# Fitting a nanobody to an SgcJ/EcaC family oxidoreductase

The starting design is a 117-residue nanobody set against an SgcJ/EcaC family oxidoreductase from a Gemmatimonadales bacterium. All structures and binding outcomes here are computer predictions, not measurements.

Target: MAGLRRVSMLGIMVFAMSGACRPKDGPPPDQSAPSGLSPADEARIRSVDSAFMAAANAGDAEAVAAVYADDGALLAPNLPPQKGRDAIKAFWGGFLDVYTVRFEVASDTIEGRGDLAYNQGRYRFSAVPKAKGAPGVADEGKFIEILRKQPDGSWKYVLDMYSSNLALQH

Starting nanobody: EVQLVESGGGLVQPGGSLRLSCAASGGTSGVAFMGWFRQAPGKEREFVAAIATSNGNTAYADSVKGRFTISADNSKNTAYLQMNSLKPEDTAVYYCAKGLLGRWYDWGQGTLVTVSS

Modelled complex:
Amino acid sequence: MAGLRRVSMLGIMVFAMSGACRPKDGPPPDQSAPSGLSPADEARIRSVDSAFMAAANAGDAEAVAAVYADDGALLAPNLPPQKGRDAIKAFWGGFLDVYTVRFEVASDTIEGRGDLAYNQGRYRFSAVPKAKGAPGVADEGKFIEILRKQPDGSWKYVLDMYSSNLALQH
Amino acid sequence: EVQLVESGGGLVQPGGSLRLSCAASGGTSGVAFMGWFRQAPGKEREFVAAIATSNGNTAYADSVKGRFTISADNSKNTAYLQMNSLKPEDTAVYYCAKGLLGRWYDWGQGTLVTVSS
Repeated sequence: MAGLRRVSMLGIMVFAMSGACRPKDGPPPDQSAPSGLSPADEARIRSVDSAFMAAANAGDAEAVAAVYADDGALLAPNLPPQKGRDAIKAFWGGFLDVYTVRFEVASDTIEGRGDLAYNQGRYRFSAVPKAKGAPGVADEGKFIEILRKQPDGSWKYVLDMYSSNLALQH
Repeated sequence: EVQLVESGGGLVQPGGSLRLSCAASGGTSGVAFMGWFRQAPGKEREFVAAIATSNGNTAYADSVKGRFTISADNSKNTAYLQMNSLKPEDTAVYYCAKGLLGRWYDWGQGTLVTVSS
């Protein structure tokens, strides 16, 4: 007879409780938030976009690639998937070697459960060529990123897909 | 204004080879990616291959991997597509384009490749 139960029973709050209430050792959802993510995890996910922007704006393709998981994939339009950090670094390097960029990323929706989350949002960039006399370019669009929580508690992109809002040329 | 001019198309038998060239007026110094696309009659234009001009990174459609090789010679402002082991389904007009992060613009007028017995 295990009548009691219930310890953690009612919609669990996270703050004052260390150890998290739970059952895996804690109740399956520790979070009562609509997304299923703790506020700390949501903040960590937002910080991945901030790190991406800082790295891209510094022209640092290695740092851009570092926000992706080792087995991550970049899913650009009109190209095959770029799989793994080396390919992703080379892709971003091809762009950042030629342009100085100002990248802006804004999340619209972040939701997740456990160690998996998605971040859907909008991007904009402007880019000035490093070579004199070449014209600048700009783009704006939308993205969806799938993220996985790493053993150290950080989050990384495992899929990063984007699509421009601008009309195709020709 | 960058102009792209393709050359090297023609008629070839199955199993044969062709080398396409794309000359970029104004150089490649402001160009992140050069790419090749193709369009068969009645079909949509499809991606074939791309190269990042600064670091040589390449990408290929699955249908051409192992048979086609893209390269660039920045001193000649030219991208090349070496096409080996050609098949009838490779018959298309081939277009060169300038690209950035998966967007493609500044297209050439195309060169016809016909693979036929």

Numbering runs sequentially along each chain, not by an antibody scheme. The nanobody's CDR3 lays L100 and L101 against an aromatic patch around target F95, while R103 forms a salt bridge with target D139. CDR1 and CDR2 meet the helix bearing target F91 and D97, and framework F47 rests on target L79 and P80. Every replacement is made in the nanobody, and the starting design is the first lead.

## Trial 1

What does G30E/R103G do to target engagement? It is predicted to weaken it greatly, and no reliable pose emerges. In the current lead, G30's backbone hydrogen-bonds to target Y99, and R103 binds target D139 and the A138 backbone. Glycine cannot form that salt bridge, a plausible cost, though G30E may contribute.

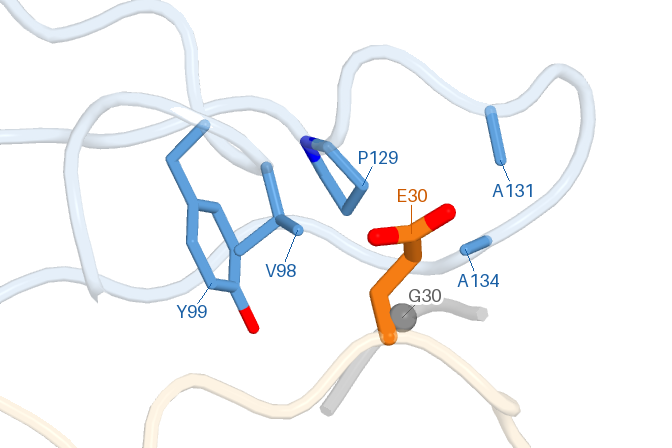
G30E near target V98, Y99 and P129, with the old side chain gray, the new one orange and target residues blue. These views use one predicted model apiece and draw its polar contacts as dashes; the text counts only contacts that most of the models share.

## Trial 2

Does binding go down after S54N/W104T? Yes, it is predicted to fall sharply, leaving the nanobody's placement uncertain. S54 normally hydrogen-bonds to target D97, and W104 covers target N78 and L79. Threonine offers much less surface than tryptophan, which may leave that loop exposed.

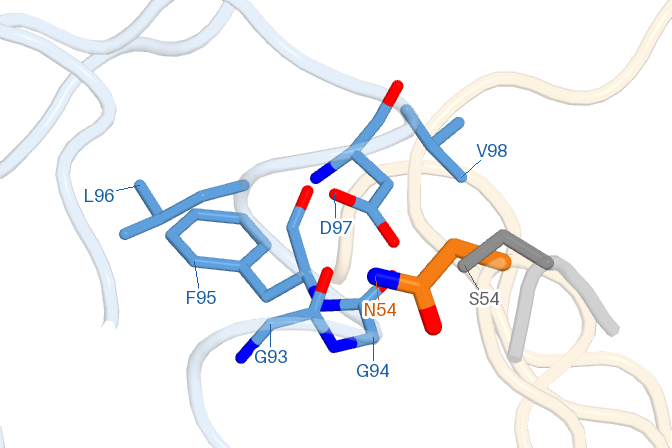
S54N, laid onto the earlier pose, near target G94, D97 and V98.

## Trial 3

Does L100I/G102D improve complementarity? No, predicted binding is far worse, with no dependable fit. L100 lies against target F95, Y99, F125 and V137, and G102's backbone bonds to target N78. Aspartate may crowd this close approach and bring negative charge near target D139.

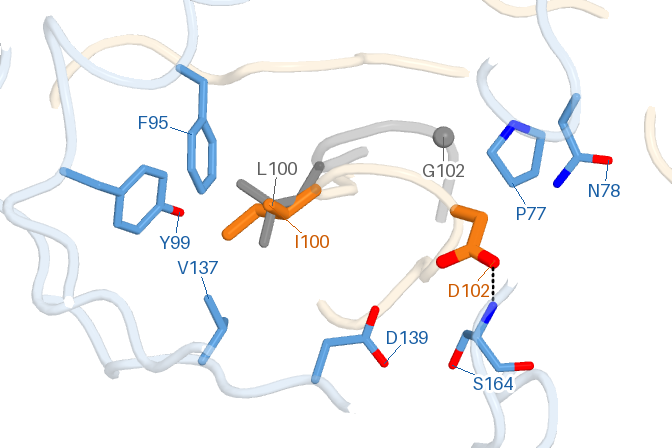
L100I/G102D near target N78, F95, Y99 and D139.

## Trial 4

What is the expected outcome of S54N/L101F? Predicted binding is much diminished, without a settled pose. L101 nestles among target F91, W92, F95 and F125, where a rigid ring may not fit. However, S54N, which alters the partner of target D97, also appears in trial 2 and could be responsible.

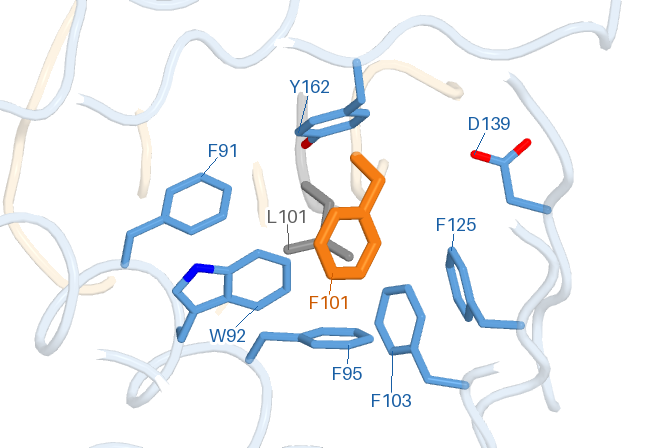
L101F among target F91, W92, F95 and F125.

## Trial 5

How does A32T/Y105F affect engagement? It is expected to weaken it. Where A32 only grazes the helix, T32 bonds to the target G94 backbone and touches target V98 and Y99. Yet F33 leaves target F91, S54 trades target D97 for the G94 backbone, and F105 loses tyrosine's faint contacts. New hydrogen bonds do not guarantee a gain.

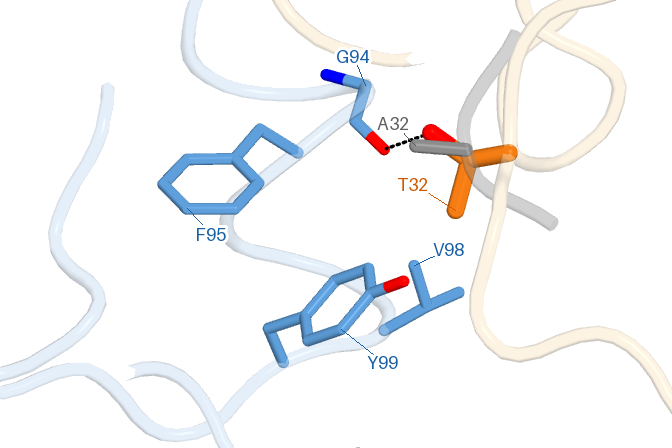
A32T beside target G94, V98 and Y99.

## Trial 6

Is binding reduced by G102T/R103L? Yes, steeply in the prediction, and no credible pose remains. Leucine might mimic R103's packing on target S164 and L166, but cannot pair with target D139. Threonine also adds bulk where G102's backbone meets target N78.

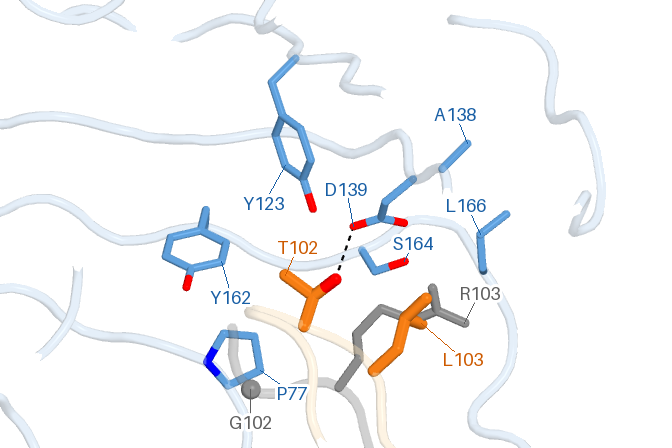
G102T/R103L near target P77, D139, S164 and L166.

## Trial 7

Does S54T/L101M make a better fit? No, computed binding worsens greatly. T54 rests on target V98 instead of bonding to target D97. M101 keeps leucine's aromatic neighbours and its backbone bond to target Y162, and adds packing against target F103 and Y162. These contacts do not explain so large a drop.

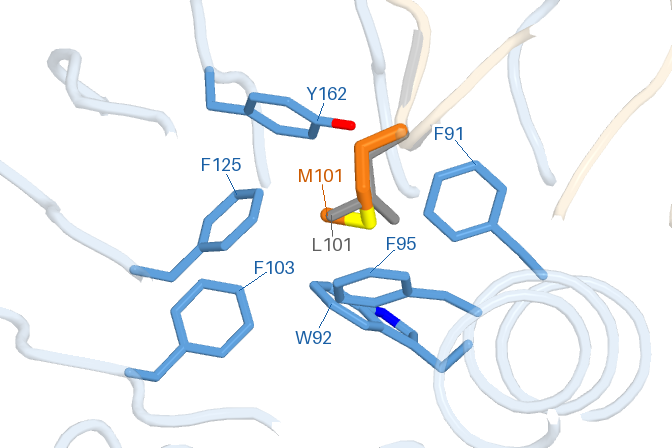
L101M among target F91, W92, F95, F103, F125 and Y162.

## Trial 8

What should we expect from V31G/S54P? Binding is predicted to be far poorer. Position 31 stays marginal, while P54, lacking a hydroxyl, moves from target D97 to V98. Elsewhere F33, L100 and W104 lose target G94, F125 and L79 respectively. Altered loop flexibility may be shifting the whole nanobody.

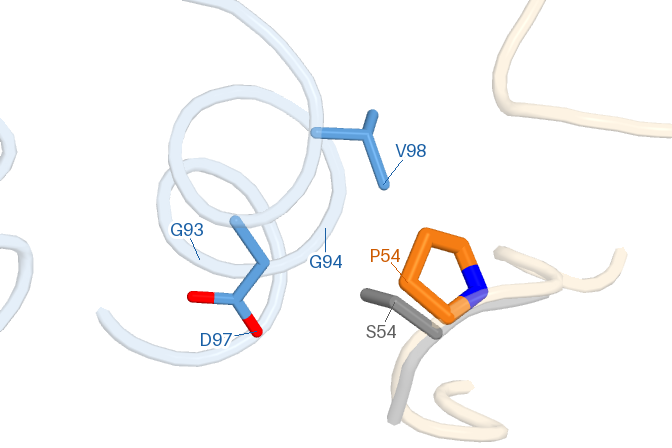
S54P beside target D97 and V98.

## Trial 9

What follows for engagement from L100M/Y105F? It is predicted to be weaker. M100 touches the same target residues as leucine, while F105 gives up light contact with target Y99, V137 and Q169. Y105F is shared with trial 5, so the hydroxyl may matter, but neither trial isolates it.

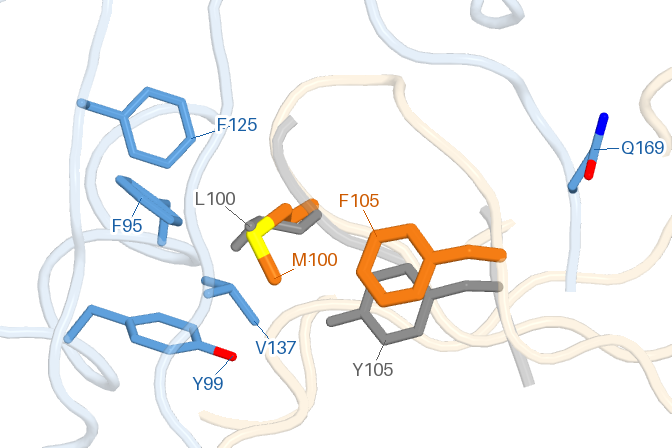
L100M/Y105F near target F95, Y99, V137 and Q169.

## Trial 10

Does binding drop with S54W/L100M? Yes, the predicted drop is large, and the pose becomes unreliable. M100 preserves its contacts around target F95 in trial 9, so suspicion falls on tryptophan, which may be too big for serine's place beside target D97.

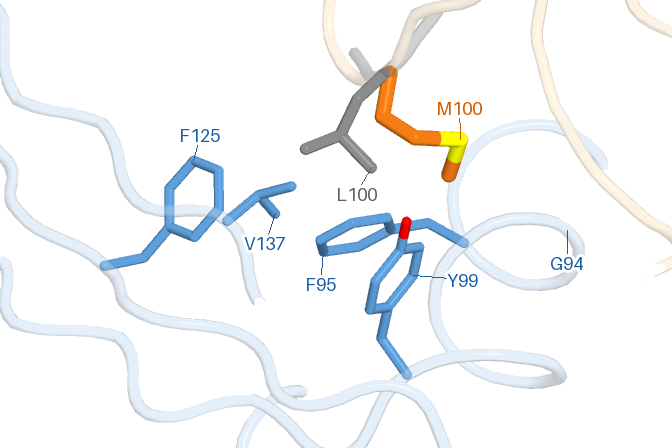
L100M near target F95, Y99, F125 and V137.

## Trial 11

Is complementarity better with G30K/S54I? No, modelled binding is far worse, with no trustworthy placement. Isoleucine cannot make serine's bond to target D97, and lysine adds length and charge where G30 approaches target Y99. Either could disturb the fit along the helix.

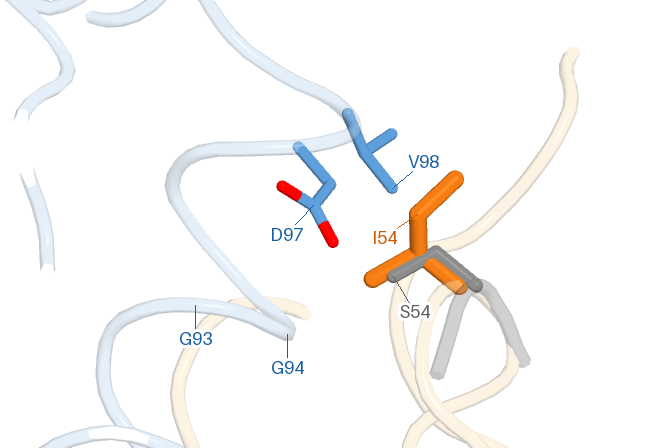
S54I, laid onto the earlier pose, near target D97 and V98.

## Trial 12

What outcome is expected for L100V/W104F? Binding is predicted to improve, and this becomes the current lead. V100 loses target F125 but keeps target F95, Y99 and V137. F104 covers target N78 and L79 as tryptophan does, and A59 gains target P80. Smaller hydrophobic side chains may let the nanobody settle more snugly.

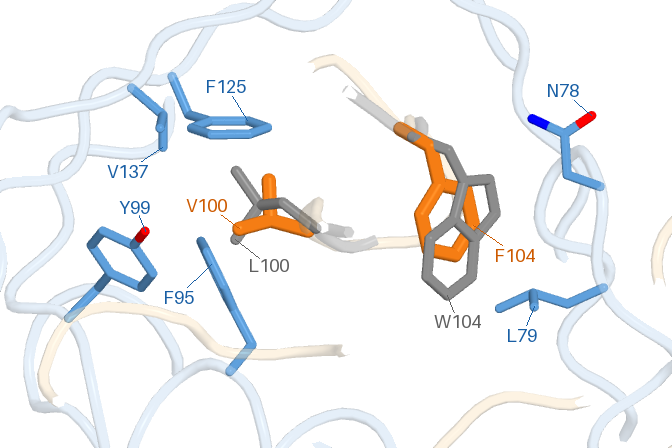
L100V/W104F near target N78, L79, F95, Y99 and V137.

## Trial 13

How does engagement respond to A32V/G102W? It is expected to weaken severely, and no convincing pose forms. In the current lead, A32 touches target F95 and Y99, and G102 still bonds to target N78. Together with trials 3 and 6, this suggests that position 102 has little room for a side chain.

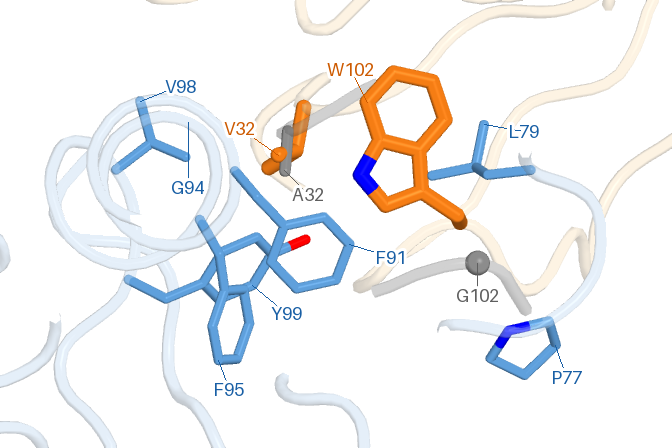
A32V/G102W near target P77, L79, F95 and Y99.

## Trial 14

Does V31L/F33W lower binding? No, predicted binding rises, making this the current lead. Where valine only brushes the target, L31 lies against target V98, Y99 and P129 and makes a backbone bond to Y99, perhaps helped by its longer reach. W33 keeps phenylalanine's contact with target F91. V100 loses target Y99, and S54 exchanges target D97 for V98, so the D97 bond appears dispensable.

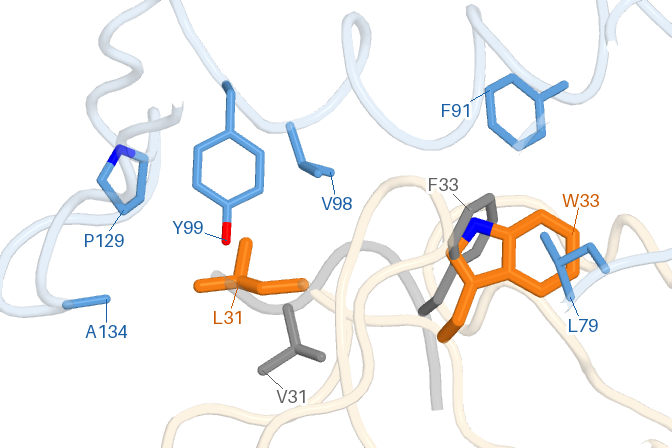
V31L/F33W near target F91, V98, Y99 and P129.

## Trial 15

Does V100Y/L101Y/Y105M improve the fit? No, binding is predicted to worsen greatly, with no clear pose. V100 and L101 sit against target F95, and L101 also meets target W92 and F125, so tyrosines may overfill the patch. Methionine replaces Y105, which only skims target Q169.

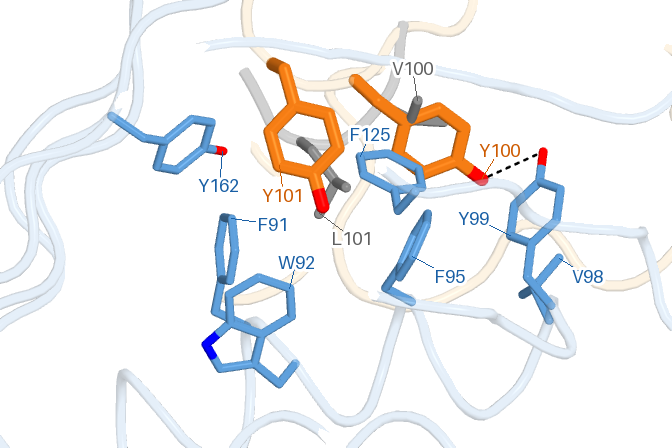
V100Y/L101Y among target F91, W92, F95 and F125.

## Trial 16

What is the likely result of G30A/A32N/A52S? Computed binding improves, giving a new lead. These positions previously make little or no contact. Now A30 rests on target Y99, N32 meets target G94, and S52 grazes it. T28, W33 and V100 gain target G133, L79 and Y99 respectively, while L31 loses its packing but keeps its backbone bond. CDR1 seems to reseat, and no single replacement can be credited.

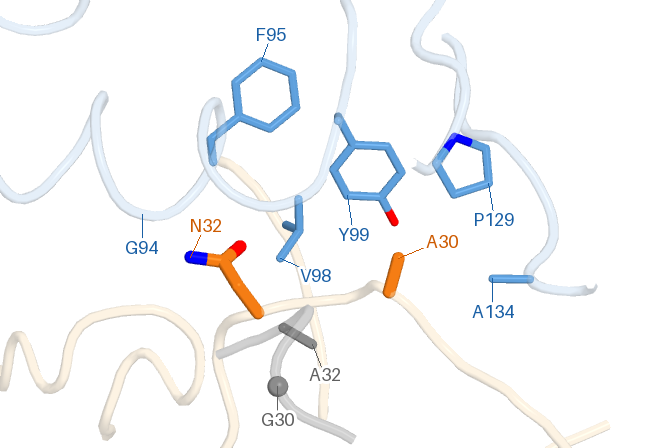
G30A/A32N near target G94 and Y99, with the old nanobody laid onto the new pose.

## What does this target want?

The best design carries G30A/V31L/A32N/F33W/A52S/L100V/W104F. It has a confidently modelled interface and is predicted to bind far better than the start.

Final nanobody: EVQLVESGGGLVQPGGSLRLSCAASGGTSALNWMGWFRQAPGKEREFVAAISTSNGNTAYADSVKGRFTISADNSKNTAYLQMNSLKPEDTAVYYCAKGVLGRFYDWGQGTLVTVSS

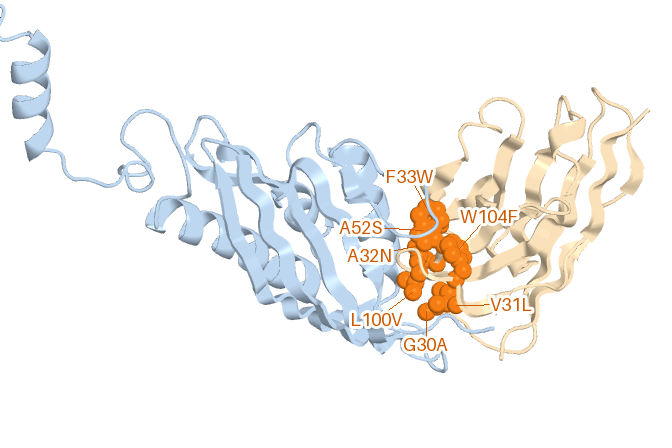
The final complex, with the target pale blue, the nanobody pale orange and changed side chains as orange spheres.

The predictions favor a compact hydrophobic CDR3, with V100 against target F95 and L101 in the aromatic pocket. They favor keeping G102 beside target N78, the positive R103 opposite target D139, and an aromatic residue at 104 over target L79. In CDR1, they favor a small A30 and L31's backbone at target Y99, N32 against target G94, and aromatic W33 across target L79 and F91. In CDR2, the small polar S54 and N55 bond to the target helix backbone.

They disfavor rings at 100 and 101, any tested side chain at 102, long charged residues at 30, and replacing S54, R103 or Y105. Since replacements always come in combination, each preference remains an inference.